How can a small protein cover a surface where oily and aromatic side chains lie among lysines and arginines? Nonpolar groups tend to gain from burial, whereas charges need water or a partner. That is the problem posed by a largely helical site on a Solanaceae reverse transcriptase zinc-binding domain-containing protein.

Target sequence: MGGQDKMENASLIWSKFAQPKHRLIAWLATKKRMLTKERLGQMRITVTDMACCLCDDQAIETSQHLFGNCPWIQGIRRSLLQWTDTQLHAGEPKLVFDSIRRKHWQKLKKEVMAAIWGATIYHIWTAKNKKLFQNGNVQVDTIVTQIKKEIKERISMIKLSNRGSMSRGFIQRLLCN

Starting minibinder, 75 residues: QTLLRTYEFGGLRVEIYPDENNNLKIVLYDLDDDDTPDIILLIFKAVEGDEDLEEDLEELEEDLEEFEEEEEEFQ

The predicted pose of the binder on its target:
């Protein structure tokens, strides 16, 4: 049974610390099946305003912008990287999961970081939809708080084995902050 | 409004509706958390005129089937 990139990426997306809905949305995003405004334009669907609705830069809503370069997203990213005391590649979802897989981290830390980023992809997508189609207000601090809450709840629901003990300092940091 | 399709897998119930512009709206329910749906609006292009919405549903169904197959392989 040879190792395939698809199976390796699917393994991180399937982190037990990820909520089912976060897994589905992250999976769709890594397969580039999410319909950004750029992709809609490539499909010859008329989009009257190609700009990202989350920031003020008037940048085209591409997957790279929406999940990587958007200044509004960078606010979320900065808070989460500070919370986890980590550094991660910014960019399209597949590249971020590939970066997590390649880190010299223990399996537990990789799984939790993958779940954090899956939650982030989910909340970015829903924030865009809320603002674009529901005239909703979306705030960086509110989303960061929600992501932290969701991850902390999943950690509390999952019994950690002794094999995860070397990563418990990382887990303690997340739970206490 | 009119429920088009329902799927259950991986602790999720996925319901698909048309929105007011004939795009597909997807509603996710976490089966462990009753009565708190999370609406995820996946916009599939509306078919102008008599074009078949069923083709868009088939494409979505293929994606969900692939997701379920990968989930089973991981478990």

Every structure and outcome here comes from comparing computed models of the complex, and none is measured. Each candidate is made from the incumbent, the best design so far.

Problem: How does Leu28→Lys + Leu42→Ile + Phe44→Ile rate as a change to binding?

Solution: Harmful, the prediction says, so the starting design stays. The binder's Leu28, on strand 3, rests against target Lys21 and Leu24; its Leu42, on strand 4, meets target Met34 and Trp125; and its loop residue Phe44 grazes target Leu35. The candidate cannot be placed reliably. Repulsion between lysines is plausible, but no edit can be blamed alone.

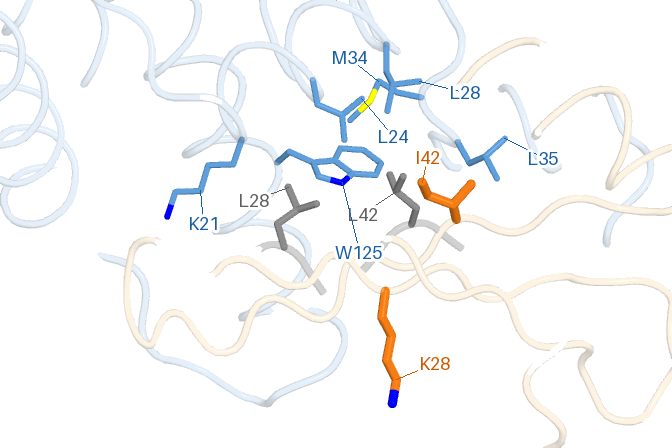
Leu42→Ile and Leu28→Lys near target Lys21, Leu24, Met34 and Trp125, with old side chains gray, new ones orange and target residues blue. These views use one predicted model apiece and draw its polar contacts as dashes; a bond that most other predictions lack is treated as absent in the text.

Problem: Is Leu41→Tyr a gain-of-affinity edit?

Solution: No, predicted affinity is about unchanged, and leucine stays. Both residues lie against target Asn129 and Phe133 from strand 4, while the backbone hydrogen bond moves from target Asn129 to Trp125. The ring seems to add little.

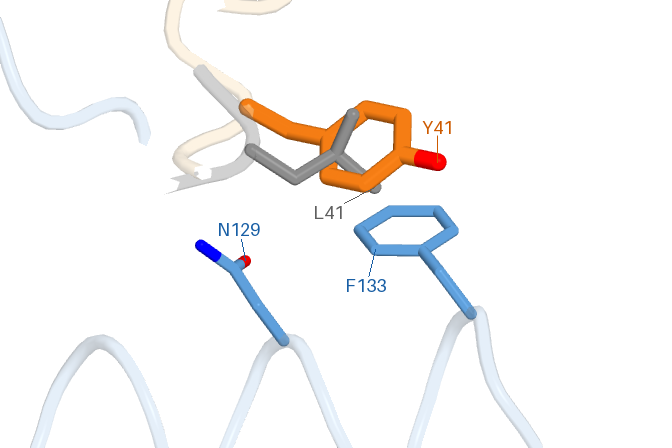
Leu41→Tyr beside target Asn129 and Phe133.

Problem: Does Lys45→Glu + Phe67→Ile + Glu71→Gly undermine what the incumbent does well?

Solution: Yes, severely in the model, and the edits are dropped. The binder's loop residue Lys45 touches target Met43 and Ile45. On its helix, Phe67 nestles among target Trp14, Arg23, Leu24 and Trp27, and Glu71 also meets that Trp14. No dependable arrangement emerges afterward. The reversed charge, the lost ring and a helix-loosening glycine could each contribute.

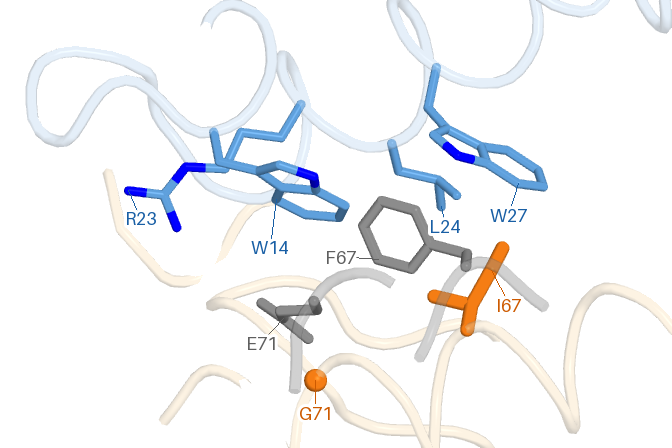
Phe67→Ile and Glu71→Gly laid onto the earlier pose, with target Trp14, Arg23, Leu24 and Trp27.

Problem: How does Phe67→Lys rate?

Solution: Most likely harmful to predicted binding, so phenylalanine stays. This edit alone leaves the binder's placement uncertain. A flexible, charged chain probably cannot replace a flat ring among target Trp14, Leu24 and Trp27, particularly with target Arg23 nearby.

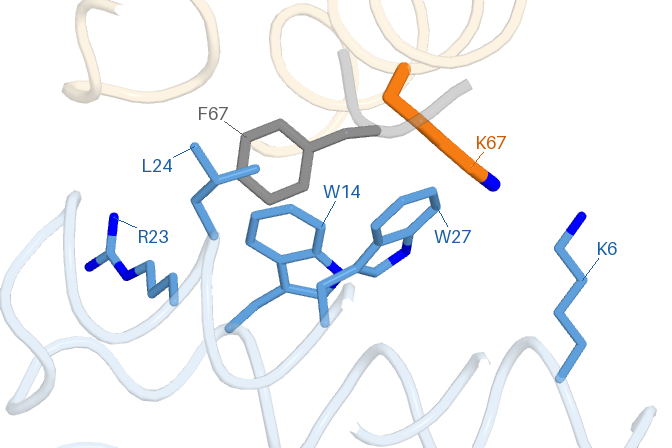
Phe67→Lys laid onto the earlier pose, with target Trp14, Arg23, Leu24 and Trp27.

Problem: Does Glu70→Lys bring a gain in affinity?

Solution: Yes, predicted affinity improves, and this candidate becomes the incumbent. The helix gives up a hydrogen bond to target Trp27 and a salt bridge to target Lys31, but the lysine lies against both Trp14 and Trp27 of the target. The binder shifts, its Glu71 now hydrogen bonding to target Trp14 and its Phe74 reaching target Lys16 and Arg23. Lysine's long chain and positive tip suit aromatic faces, which may explain the gain.

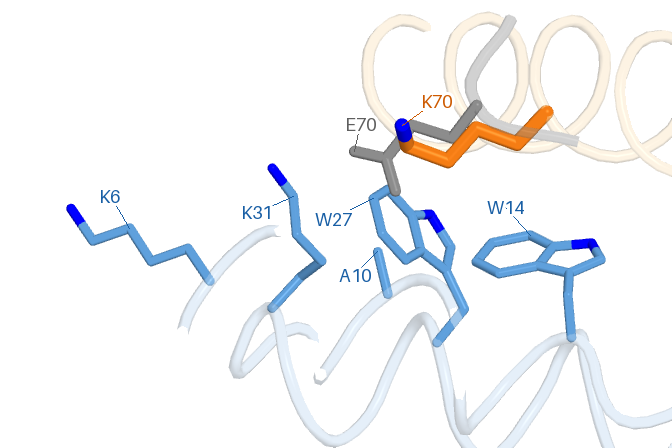
Glu70→Lys with target Trp14, Trp27 and Lys31.

Problem: Does Leu41→Gln undermine the incumbent's strengths?

Solution: No, it is predicted to build on them and is carried forward. In the incumbent's shifted pose, this leucine touches target Ile25 and Trp125. Glutamine instead meets target Phe133 and makes a backbone hydrogen bond to target Asn129. The binder moves again, settling its Ile40 against target Ile25, Tyr122 and Thr126, so the benefit may come from reseating strand 4.

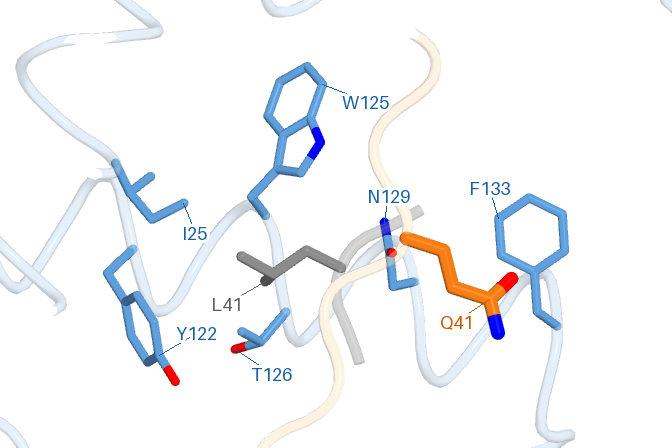
Leu41→Gln with target Ile25, Trp125, Asn129 and Phe133.

Problem: How should Leu12→Ile + Val47→Leu + Leu64→Glu be rated?

Solution: Very harmful to modelled binding, and the incumbent stands. The binder's Leu12, on strand 2, covers target Pro20, Lys21 and Leu24. Its loop Val47 and helical Leu64 only brush target Met43 and Leu24, respectively. The candidate finds no convincing fit. Altered branching or a charge beside target Leu24 could be responsible, but the effects cannot be separated.

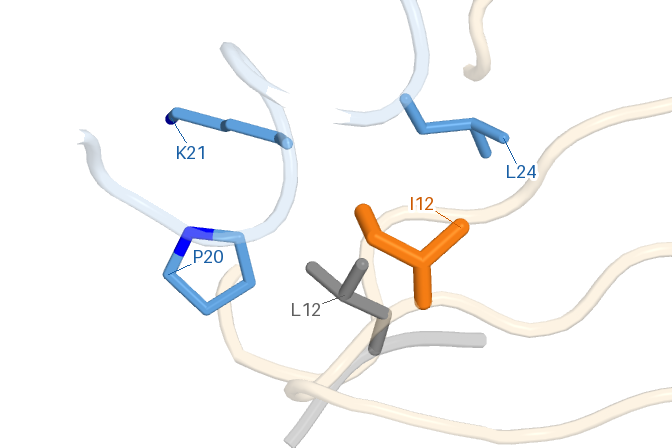
Leu12→Ile against target Pro20, Lys21 and Leu24.

Problem: Is Phe67→Leu an affinity-raising edit?

Solution: No, it sharply reduces predicted affinity and is discarded. Leucine still reaches target Trp14 and Leu24 from the helix but misses Arg23 and Trp27, and binder Ile40 loses target Tyr122 and Thr126. Being nonpolar is apparently insufficient here without the breadth of a ring.

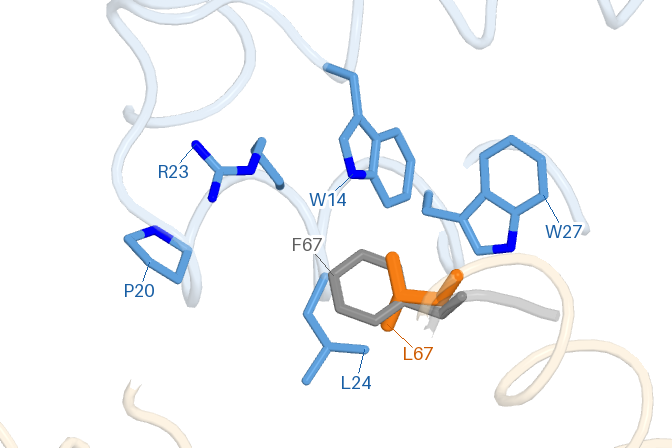
Phe67→Leu among target Trp14, Arg23, Leu24 and Trp27.

Problem: Does Leu60→Ile weaken the incumbent's hold?

Solution: Yes, the modelled hold weakens, so leucine remains. A glancing contact from the helix to target Leu28 disappears. Strand 4 also rearranges, gaining a backbone hydrogen bond to target Asn129 but losing packing against target Tyr122, Thr126 and Met34. Isoleucine branches close to the backbone, which may sit less comfortably in this helix.

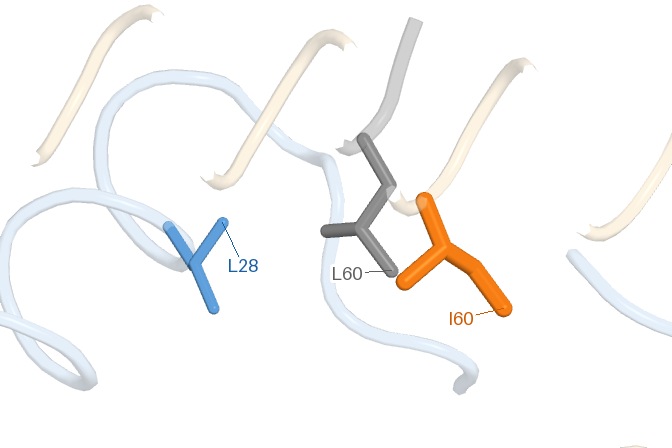
Leu60→Ile beside target Leu28.

Problem: How does Asp33→Thr + Asp56→Phe + Leu64→Phe rate?

Solution: Beneficial in the prediction, and all three edits enter the incumbent. On the binder's helix, Phe56 reaches target Leu35 where aspartate had no lasting partner, and Phe64 turns a faint touch on target Leu24 into full packing. Loop position 33 makes no stable contact either way. The pose shifts, bringing binder Phe9 onto target Leu24 while some strand 4 contacts lapse. Added nonpolar coverage is a likely cause, though no single edit earns the credit.

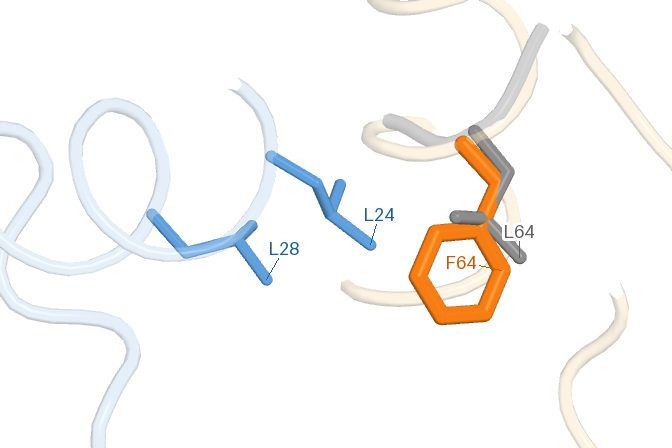
Leu64→Phe with target Leu24 and Leu28.

Problem: Is Gly11→Lys a gain-of-affinity edit?

Solution: No, computed affinity stays about level, and glycine is kept. Neither residue engages the target consistently from this loop. Contacts come and go elsewhere, apparently to little net effect.

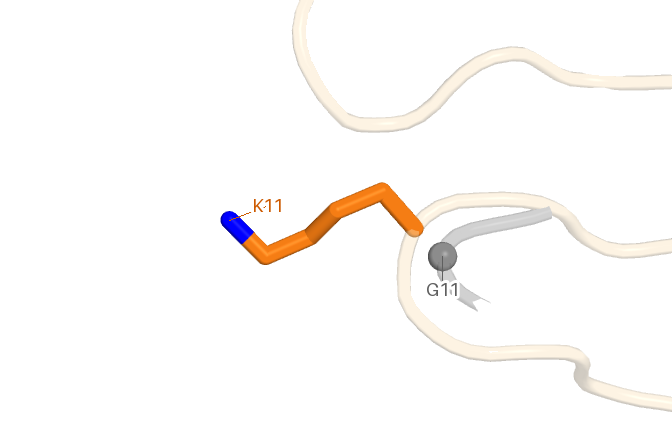
Gly11→Lys, with no target residue close enough to draw.

Problem: Does Phe64→Gln undermine what the incumbent has achieved?

Solution: Yes, the predicted loss is large, and the ring stays. Glutamine fails to hold the helix's contact with target Leu24. Binder Leu12 also loses target Pro20, and binder Leu28 loses target Lys21. This suggests that the patch needs nonpolar cover, although it does not show how much phenylalanine adds over leucine.

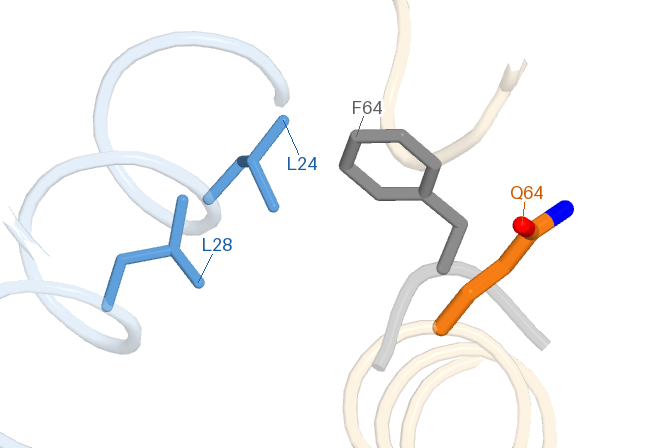
Phe64→Gln with target Leu24 and Leu28.

Problem: What rating does Asp38→Asn + Glu59→Arg + Phe74→Val deserve?

Solution: Strongly harmful to expected binding, so none is kept. On strand 4, Asn38 retains the hydrogen bond to target Tyr122 but loses the salt bridge to target Lys21. On the helix, Arg59 puts a positive charge beside target Arg33, where glutamate formed a salt bridge. Binder Val74 keeps target Trp14 but loses Ala10 and Ser11. Each change looks costly, but their shares are unknown.

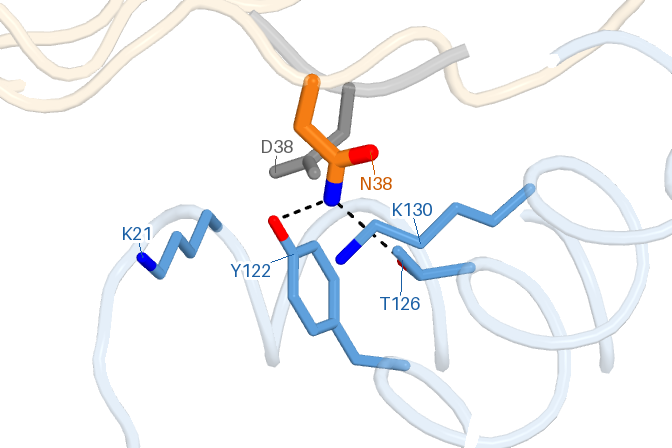
Asp38→Asn with target Lys21, Tyr122 and Thr126.

Problem: Does Leu42→Val raise affinity?

Solution: Yes, modelled affinity improves, giving a new incumbent. Both side chains meet target Phe133 from strand 4. Elsewhere, binder Phe56 gains target Arg33, and binder Ile43 loses target Leu40. These contacts do not clearly explain the result, though valine's preference for strands may help.

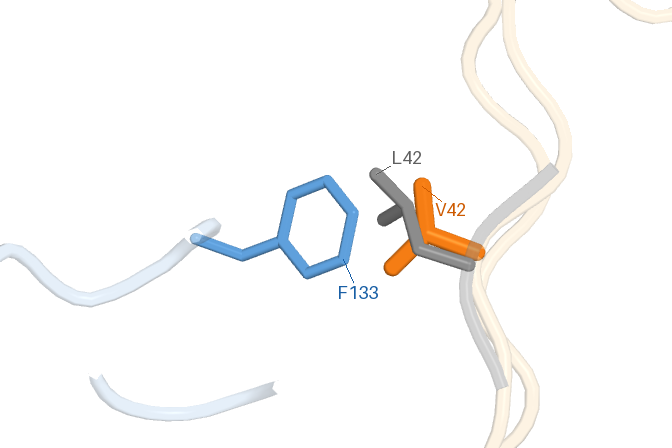
Leu42→Val beside target Phe133.

Problem: Does Asp30→Asn set the incumbent back?

Solution: Yes, predicted binding suffers, and aspartate is retained. This strand 3 residue only skims target Lys21, and asparagine keeps no regular contact. Since the two are similar in size, the loss may reflect charge attraction acting without a close salt bridge.

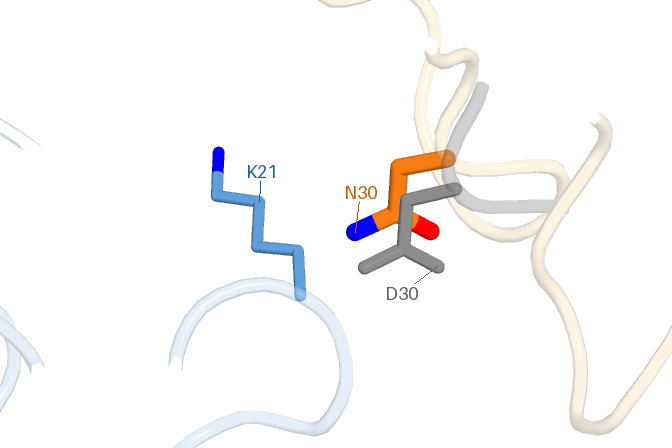
Asp30→Asn near target Lys21.

Problem: How does Lys70→Glu rate?

Solution: Harmful, by the prediction, so lysine stays. Restoring the original helix residue recovers the hydrogen bond to target Trp27 and the salt bridge to target Lys31, while keeping contact with target Trp14. However, binder Leu28, Asp35 and Phe44 lose target Ile25, Lys21 and Ile45, respectively, as other contacts form. Glutamate looks better connected locally, so lysine's advantage may lie in how the whole binder sits.

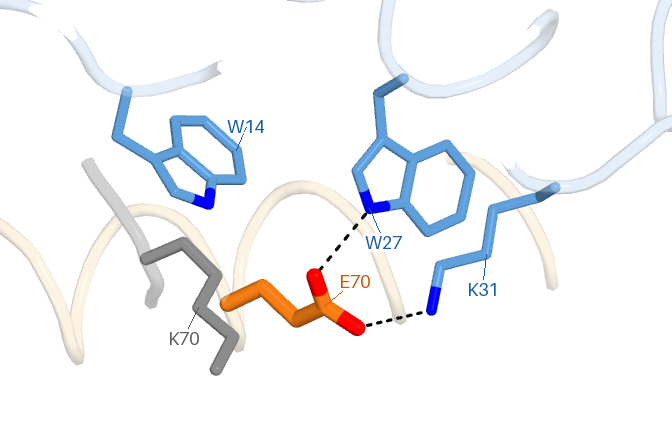
Lys70→Glu with target Trp14, Trp27 and Lys31.

Problem: Is Asp63→Val a gain-of-affinity edit?

Solution: No, predicted affinity falls steeply, and the edit is dropped. From the helix, aspartate forms salt bridges to target Lys31 and Arg33 while touching target Trp27 and Leu28. Valine forfeits the bridges and meets target Trp14 and Trp27 as the binder shifts. The acid probably helps hold the helix in register.

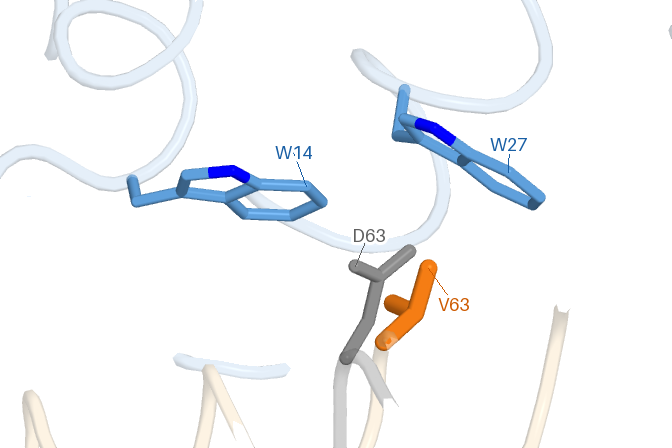
Asp63→Val with target Trp14 and Trp27, the old binder laid onto the new pose.

The best design overall carries Asp33→Thr + Leu41→Gln + Leu42→Val + Asp56→Phe + Leu64→Phe + Glu70→Lys. It is predicted to bind far better than the start, with a confidently modelled interface.

Final sequence: QTLLRTYEFGGLRVEIYPDENNNLKIVLYDLDTDDTPDIIQVIFKAVEGDEDLEEFLEELEEDFEEFEEKEEEFQ

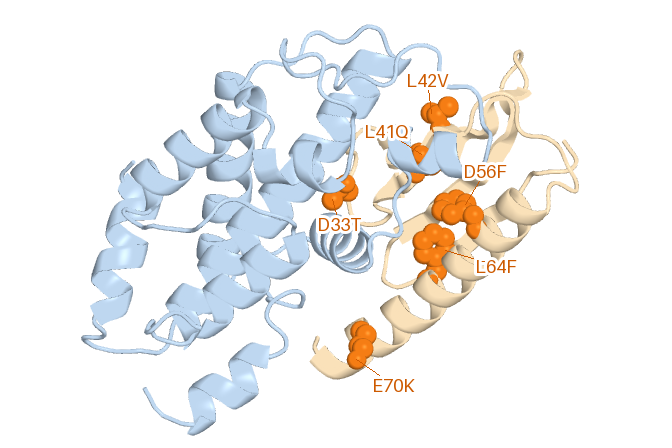
The final complex, with the target pale blue, the binder pale orange and side chains that differ from the start as orange spheres.

Against this target, the predictions favor a helix with broad nonpolar side chains. Binder Phe67 fits among target Trp14, Arg23, Leu24 and Trp27, and binder Phe64 covers target Leu24 alongside the binder's Phe9, Leu12 and Leu28. Binder Phe56 and Phe74 extend the coverage, though neither is tested alone.

They also favor acids facing the target's positive charges: binder Asp63 between target Lys31 and Arg33, binder Asp30 near target Lys21 and, less certainly, binder Asp38 and Glu59. Binder position 70 is an exception, preferring lysine beside target Trp14 to a salt-bridging glutamate. Strand 4 makes backbone hydrogen bonds to target Trp125 and Asn129, and fares best with glutamine at 41 and valine at 42.

The changes to avoid, by the same predictions, are removing the binder's ring at 67, making 64 polar, neutralizing 30 or 63, and swapping leucine for isoleucine at 60.